Mutating a minibinder against Streptomyces TraB

The target, from the conjugal transfer protein TraB: MTEIALTSDQNNYRAVQRKLHIFTQAMDAASSELSVVVRRMYQHAKTVSATADQLGDADGDEKYVDLTNLVAQALTEAAVATARTRNAAMEAAEASKAARESHRNKYAALDDVRTTRTTKTPKPGFWAY

The starting 73-residue minibinder: MKNLEKFLEAFEEVNRFVKRAGEKYEELEKLMKDNPDGGKPFDPLKPIYKQILEDFHLVNAVMFRTDEEAIDE

In silico complex, binder last:
Amino acid sequence: MTEIALTSDQNNYRAVQRKLHIFTQAMDAASSELSVVVRRMYQHAKTVSATADQLGDADGDEKYVDLTNLVAQALTEAAVATARTRNAAMEAAEASKAARESHRNKYAALDDVRTTRTTKTPKPGFWAY
Amino acid sequence: MKNLEKFLEAFEEVNRFVKRAGEKYEELEKLMKDNPDGGKPFDPLKPIYKQILEDFHLVNAVMFRTDEEAIDE
């Protein structure tokens, strides 16, 4: 058997590095996808509001104008909330990335085992940057 | 993690506002259905409502994915 057993500290180091990397990537992806939704929600709100204006200009029933404006308002509020969520995802990604770098700077020696000698392998997290 | 809680809290707020928009649109659609000639001004909104539902689905898909990845933290 050529299995090399990692120490408990080395396993813990790598597990933390991996979790912070995955979390950073997930929050970055969430932020990107939410940015698209924010833009589209604002565009929807603008179009709905313009429709309400057209109804009002055409002497349309005021109930239709009022309901159409309420839809526009709810979409604007949803866009604002989505933008807050996008910003929170960005902040979480930045914090997790910083935590990962700090964790590496403090504990990287735990990853230094006999099997890492003499090669200029990429640092932990190389592909995450 | 405080940043994760902030994210999930903000996401629930998105759900509430998107649901409210859908409810108001359904009220408008019902009212327009009782007035056949009044439904014409509503025609520009029909494709937008479908797009709003697709955007809502995307938001929920993001939530399910990040909830599974982040809660194990």
């Amino acid at each position: 058997m050529t299995e090399i057993a990692l120490t408990s500290d080395q396993n813990n180091y790598r597990a933390v590095q991996r979790k912070l990397h995955i979390f950073t990537q997930a929050m970055d992806a969430a932020s990107s996808e939410l940015s698209v939704v924010v833009r589209r929600m604002y565009q929807h709100a603008k179009t709905v509001s313009a429709t309400a204006d057209q109804l009002g200009d055409a002497d349309g029933d005021e109930k239709y104008v009022d309901l159409t404006n309420l839809v526009a308002q709810a979409l604007t509020e949803a866009a604002v909330a989505t933008a807050r969520t996008r910003n929170a995802a960005m902040e979480a990604a930045e914090a997790s990335k910083a935590a990962r770098e700090s964790h590496r700077n403090k504990y990287a020696a735990l990853d230094d085992v006999r099997t890492t000698r003499t090669t200029k392998t990429p640092k932990p997290g190389f592909w995450a940057y | 993690m405080k940043n994760l809680e902030k994210f999930l809290e903000a996401f629930e707020e998105v759900n509430r506002f998107v649901k409210r928009a859908g409810e108001k649109y359904e009220e408008l659609e019902k009212l327009m259905k009782d007035n056949p000639d009044g439904g014409k001004p509503f025609d520009p909104l029909k494709p937008i409502y479908k797009q709003i539902l697709e955007d809502f689905h995307l938001v929920n898909a993001v939530m399910f994915r990040t909830d599974e990845e982040a809660i194990d933290e």

The site is a helical surface of TraB, running from Lys19 to Ala95, where the starting binder cannot be reliably placed. All structures and binding effects here are model predictions, with no experiment behind them. Each step mutates the parent sequence, meaning the best design so far, and is compared with it.

Step 1, V14A + D55E, is predicted to be beneficial and becomes the parent sequence. The binder now docks convincingly. Ala14, in its first helix, sits against target Ala81, while Glu55, in its second, meets target Val37 and forms a salt bridge with Arg40. A smaller side chain at 14 and a longer acid at 55 may both help.

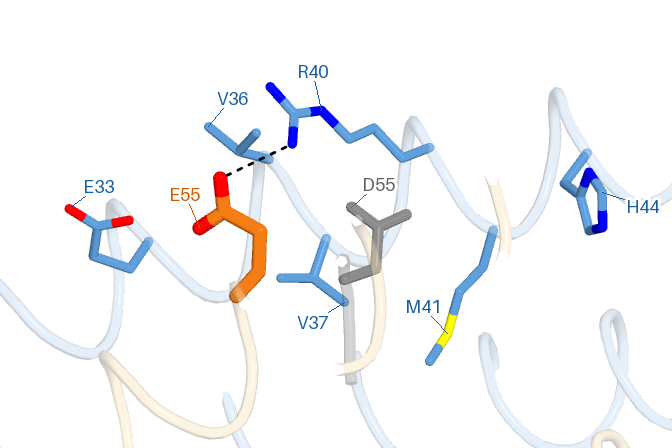
D55E near target Val37, Arg40 and His44, with the old side chain gray, the new one orange and target residues blue. Each close-up shows one of several predicted models, with close polar atoms joined by dashes; a bond that most other predictions lack is treated as absent in the text.

Step 2, M1W + V62L, is predicted to be strongly deleterious. In the parent sequence, terminal Met1 touches target Phe23 and Val62 touches target Ala30. Both replacements are bulkier, but the variant has no dependable placement, so contacts cannot show which is responsible.

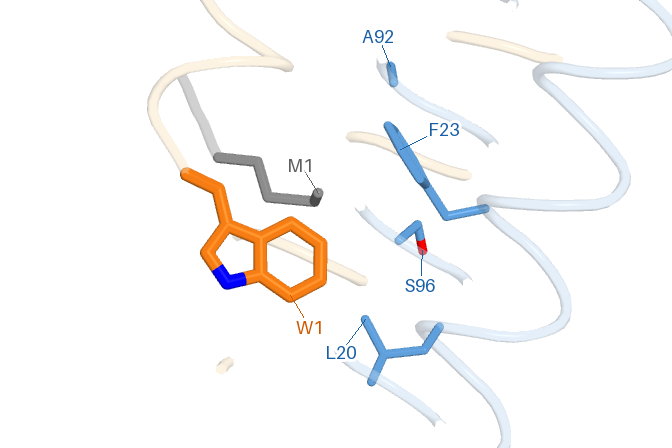
M1W beside target Leu20, Phe23 and Ala92.

In step 3, the predicted effect of F56K + V62I is beneficial, and both are kept. Ile62 extends valine's contact with target Ala30 to Glu33 and Leu34. Lys56 gives up phenylalanine's contacts with target Val37, Met41 and Thr82, while Glu55 trades its salt bridge for a hydrogen bond to target His44. Removing the ring may let the helix settle differently.

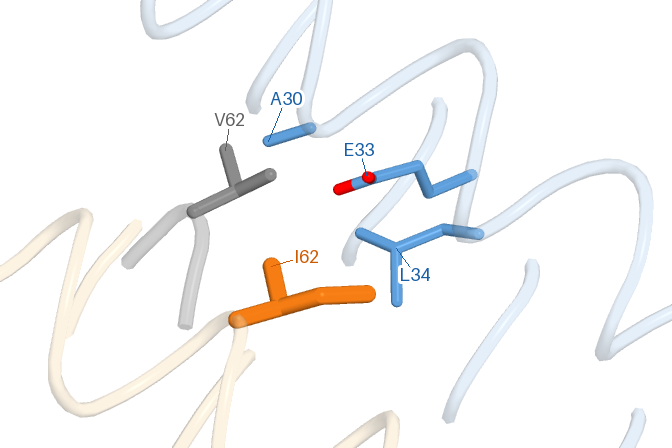
V62I by target Ala30, Glu33 and Leu34, with the old binder overlaid on the new pose.

Step 4 brings K24A + I48Y, predicted to be deleterious. Ala24 still touches target Val71, and Tyr48 retains target His44 and Thr47, adding a backbone hydrogen bond to His44. However, binder Asn35, Pro41 and Leu45 each lose a contact, suggesting a wider disturbance.

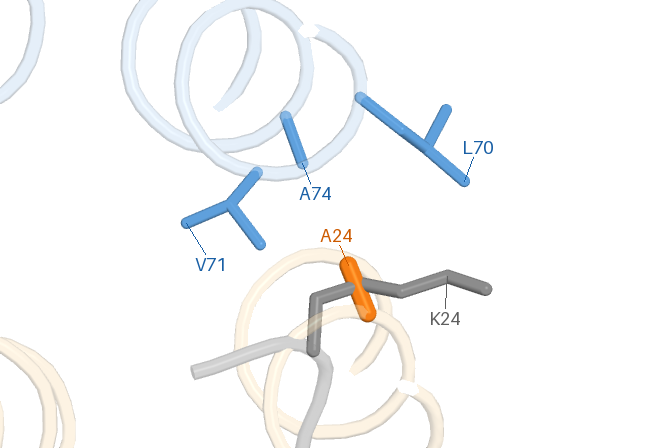
K24A near target Leu70, Val71 and Ala74.

For step 5, P44F + E55L + I62N is predicted to be strongly deleterious, and the docking becomes unreliable. Pro44 only grazes the target in the parent sequence. Leucine cannot reproduce Glu55's hydrogen bond to target His44, and asparagine makes a nonpolar contact near target Leu34 polar. Any of the three could contribute.

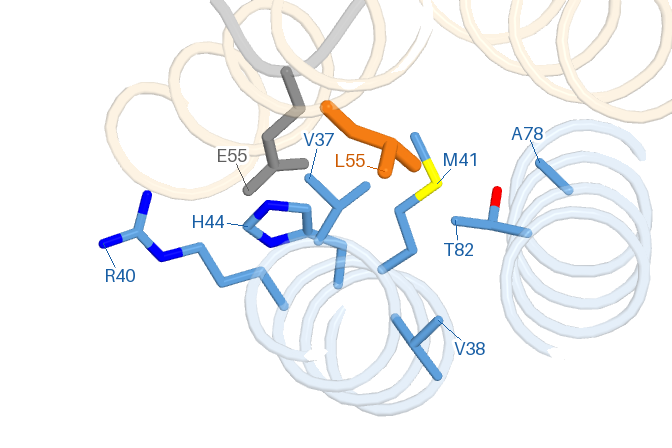
E55L near target Arg40, Met41 and His44, with the variant overlaid on the earlier design's pose.

G38L, in step 6, is predicted to be neutral and is not kept. Leucine reaches target Tyr64 where glycine has no lasting contact, but binder Pro41 loses target Leu55, perhaps cancelling the gain.

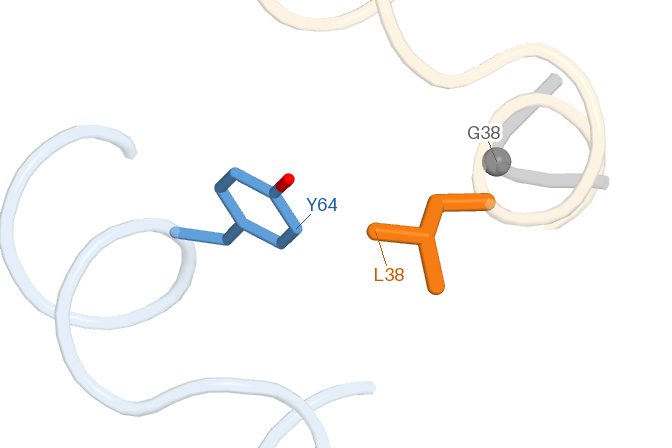
G38L next to target Tyr64.

Step 7, V18I + A70L, is predicted to be beneficial and is carried forward. The partners stay the same: target Met41 for binder position 18 and target Phe23 for position 70. Larger hydrophobic side chains plausibly fill these spots better, even though binder Phe7, Phe11 and Pro41 each lose a contact.

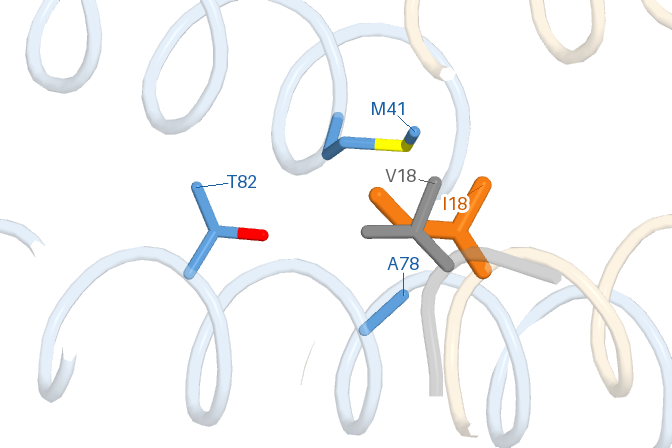
V18I among target Met41, Ala78 and Thr82.

The prediction for step 8, L4F + L45R + I62V, is deleterious. Phe4 adds target Met27 to Phe23, and Val62 keeps isoleucine's partners. Arg45, though, abandons leucine's contacts with target Thr47, Val48 and Thr51, an uncharged patch that probably suits arginine poorly. Binder Lys6 also loses its salt bridge with target Glu91.

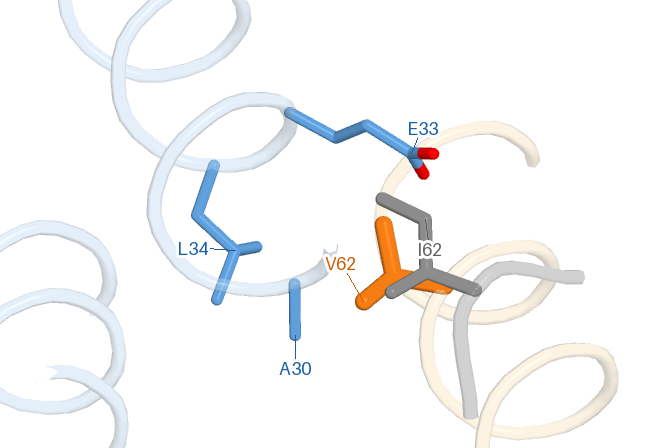
I62V facing target Ala30, Glu33 and Leu34.

Step 9, A10T + I62R, comes out neutral in the prediction, so the parent sequence stays. Thr10 adds a hydrogen bond to target Thr85 and a contact with Arg84. Arg62 forms a salt bridge with target Glu33 and touches Ala29 and Ala30, but leaves Leu34. The polar gains may just offset lost nonpolar contact.

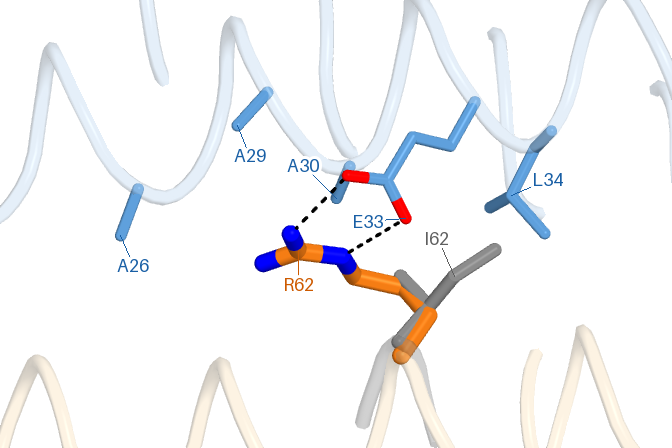
I62R near target Ala29, Ala30, Glu33 and Leu34.

In step 10, F42Q + L45E is predicted to be strongly deleterious. Phe42 lies against target Leu55 and Tyr64, and Leu45 against target Thr47, Val48 and Thr51. Neither polar replacement holds on to the target, which suggests that this end of the second helix depends on hydrophobic contact.

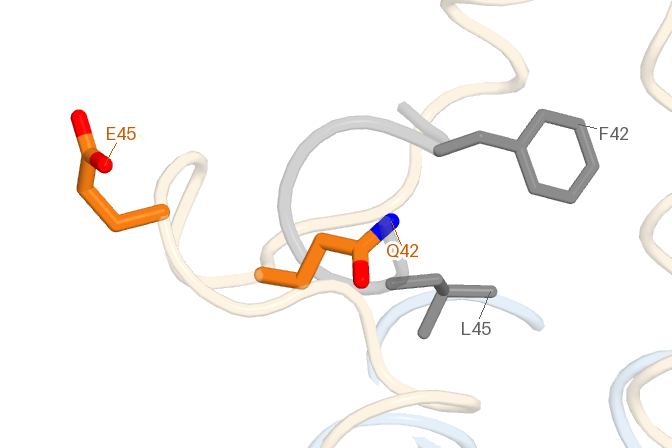
L45E and F42Q, with the old binder overlaid on the new pose and no target residue close enough to draw.

Step 11 introduces E13L + A14Y, for which the prediction is strongly deleterious. Leu13 cannot make glutamate's salt bridge with target Arg84. Tyr14 merely brushes target Ala81 and Thr82, where alanine sits snugly, and binder Phe17 loses Ala81. The ring may be too large for such closely spaced helices.

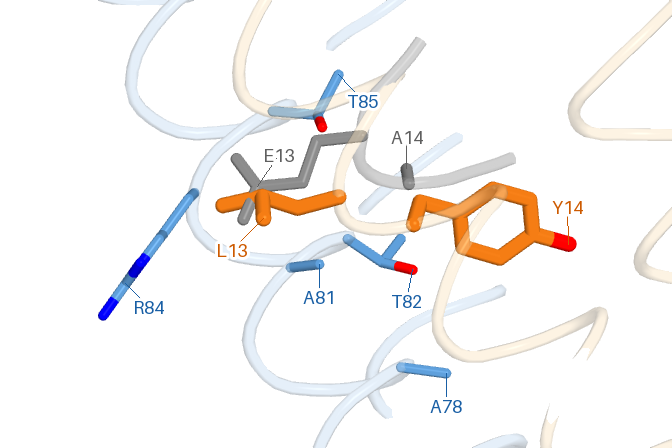
A14Y and E13L near target Ala81, Thr82 and Arg84.

Q51K, step 12, is predicted to be beneficial and joins the parent sequence. Lysine touches target His44 just as glutamine does, so its effect may be indirect: binder Glu55 regains the salt bridge with target Arg40, and binder Ile48 picks up target Val48, although Leu45 loses target Thr47.

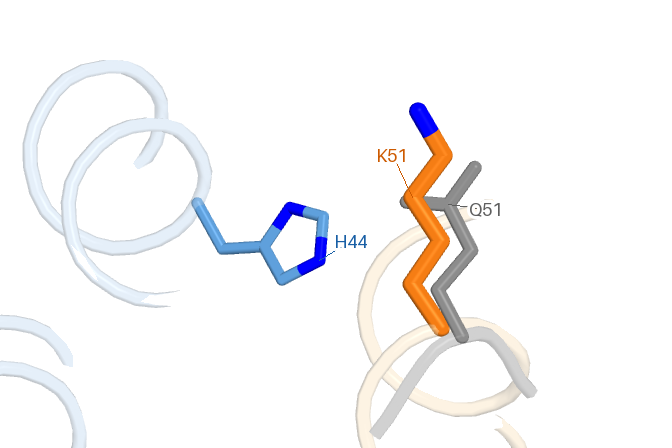
Q51K beside target His44.

Step 13, L31F + E55T, has a deleterious predicted effect. Phe31 keeps target Lys63, Tyr64 and Leu67 but loses a backbone hydrogen bond to Tyr64. Thr55 reaches only target Met41, giving up Val37, the Arg40 salt bridge and the His44 hydrogen bond. Shortening and neutralizing the glutamate looks like the larger cost.

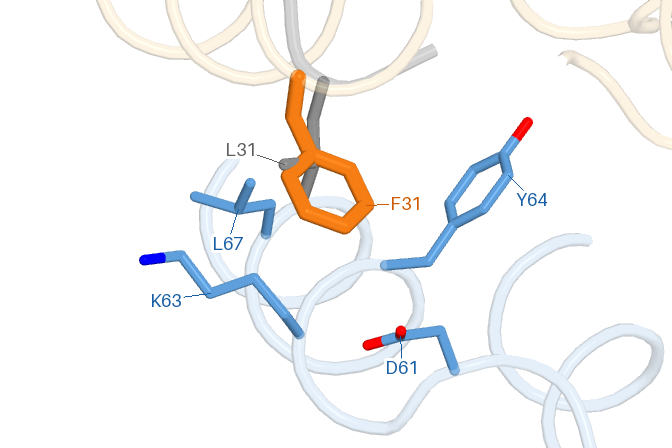
L31F near target Lys63, Tyr64 and Leu67.

With step 14 comes P41I + T66V + E73L, predicted to be beneficial, and all three are retained. Ile41 keeps proline's contact with target Leu55, and Val66 settles against target Met27, which threonine only skims. At the binder's tail, Leu73 exchanges a backbone hydrogen bond to target Arg18 for contacts with Lys19, Ile22 and Phe23. Better coverage of nonpolar surface is a likely explanation.

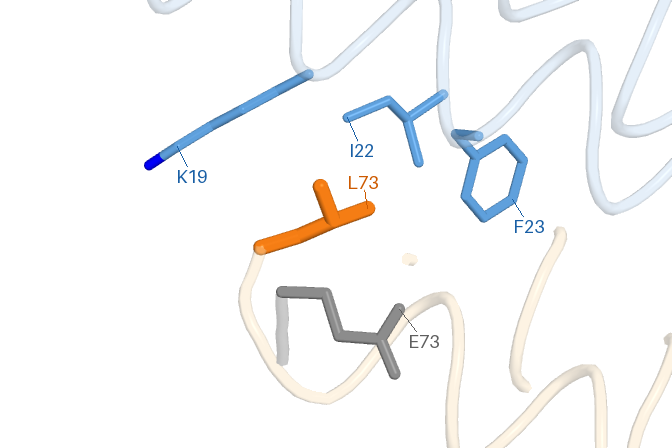
E73L by target Lys19, Ile22 and Phe23, with the old binder overlaid on the new pose.

Step 15, L4M + I18E, is predicted to be strongly deleterious. Met4 keeps target Phe23 and adds Met27, while Glu18 keeps target Met41 and gains a hydrogen bond to Thr82. The contacts alone do not explain the drop, but burying a charge beside methionine could cost more than one hydrogen bond repays.

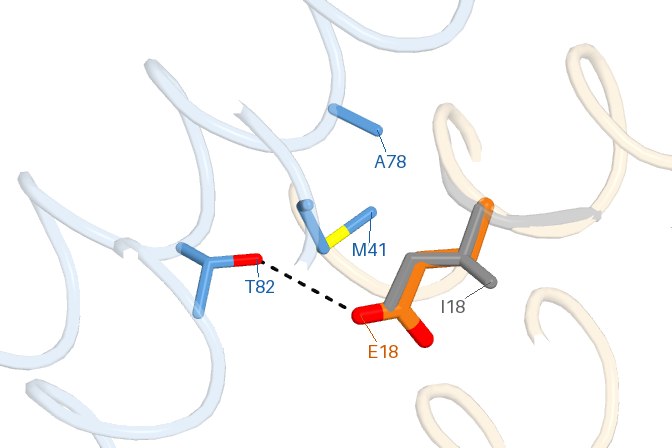
I18E among target Met41, Ala78 and Thr82.

For A21I + N35M + L45A in step 16, the predicted result is strongly deleterious. Ile21 adds target Ala78 to Ala74 and Leu75, yet nearby binder Lys24 and Tyr25 lose contacts, as if the helix were pushed away. Met35, in the connecting loop, lacks asparagine's hydrogen bond to target Tyr64, and Ala45 hardly reaches target Val48 and Thr51.

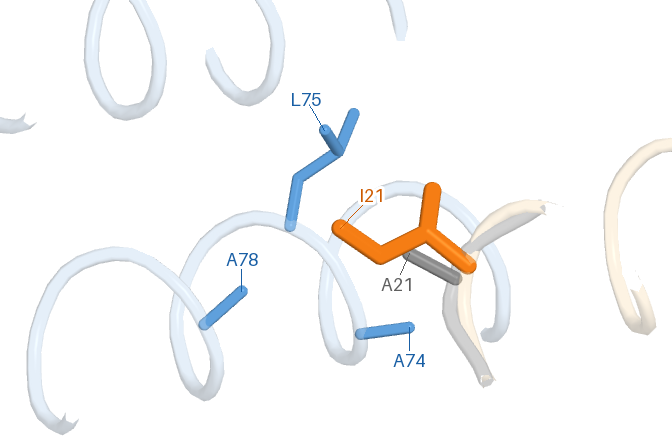
A21I facing target Ala74, Leu75 and Ala78.

The best design is the one from step 14, with a confident interface and far better predicted binding than the start. It carries V14A + V18I + P41I + Q51K + D55E + F56K + V62I + T66V + A70L + E73L.

Its sequence: MKNLEKFLEAFEEANRFIKRAGEKYEELEKLMKDNPDGGKIFDPLKPIYKKILEEKHLVNAIMFRVDEELIDL

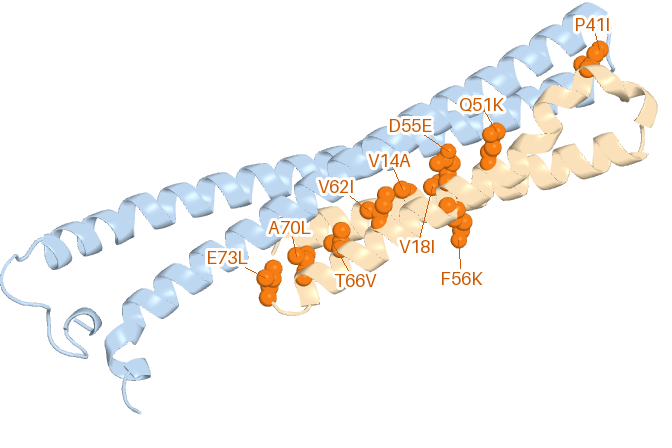
The final complex, with the target pale blue, the binder pale orange and side chains that differ from the start as orange spheres.

The predictions favor two binder helices with a largely hydrophobic face, though most positions were changed in groups and individual credit is uncertain. The first helix lays Phe7, Phe11, Phe17, Leu28 and Leu31 along the target, with Ile18 against target Met41. Small residues appear to suit positions 14 and 21, opposite target Ala81 and Ala74. The second helix needs nonpolar side chains at 41, 42 and 45 for target Val48, Thr51, Leu55 and Tyr64, and at 66, 70 and the terminal 73 for the patch around target Phe23 and Met27. Isoleucine serves at 62, though a variant with arginine there fares about as well.

Among polar contacts, the predictions favor glutamate at binder position 55 for target Arg40 and His44, supported by lysine at 51. Binder Lys6, Glu13, Arg20 and Arg65 pair with target Glu91, Arg84, Glu77 and Glu33 respectively, and binder Asn35 hydrogen-bonds to target Tyr64. The changes to avoid, going by these predictions, are charge at 18 or 45, a polar residue at 42, a shortened side chain at 45, bulk at 14 or 21, and loss of the acid at 13 or 55.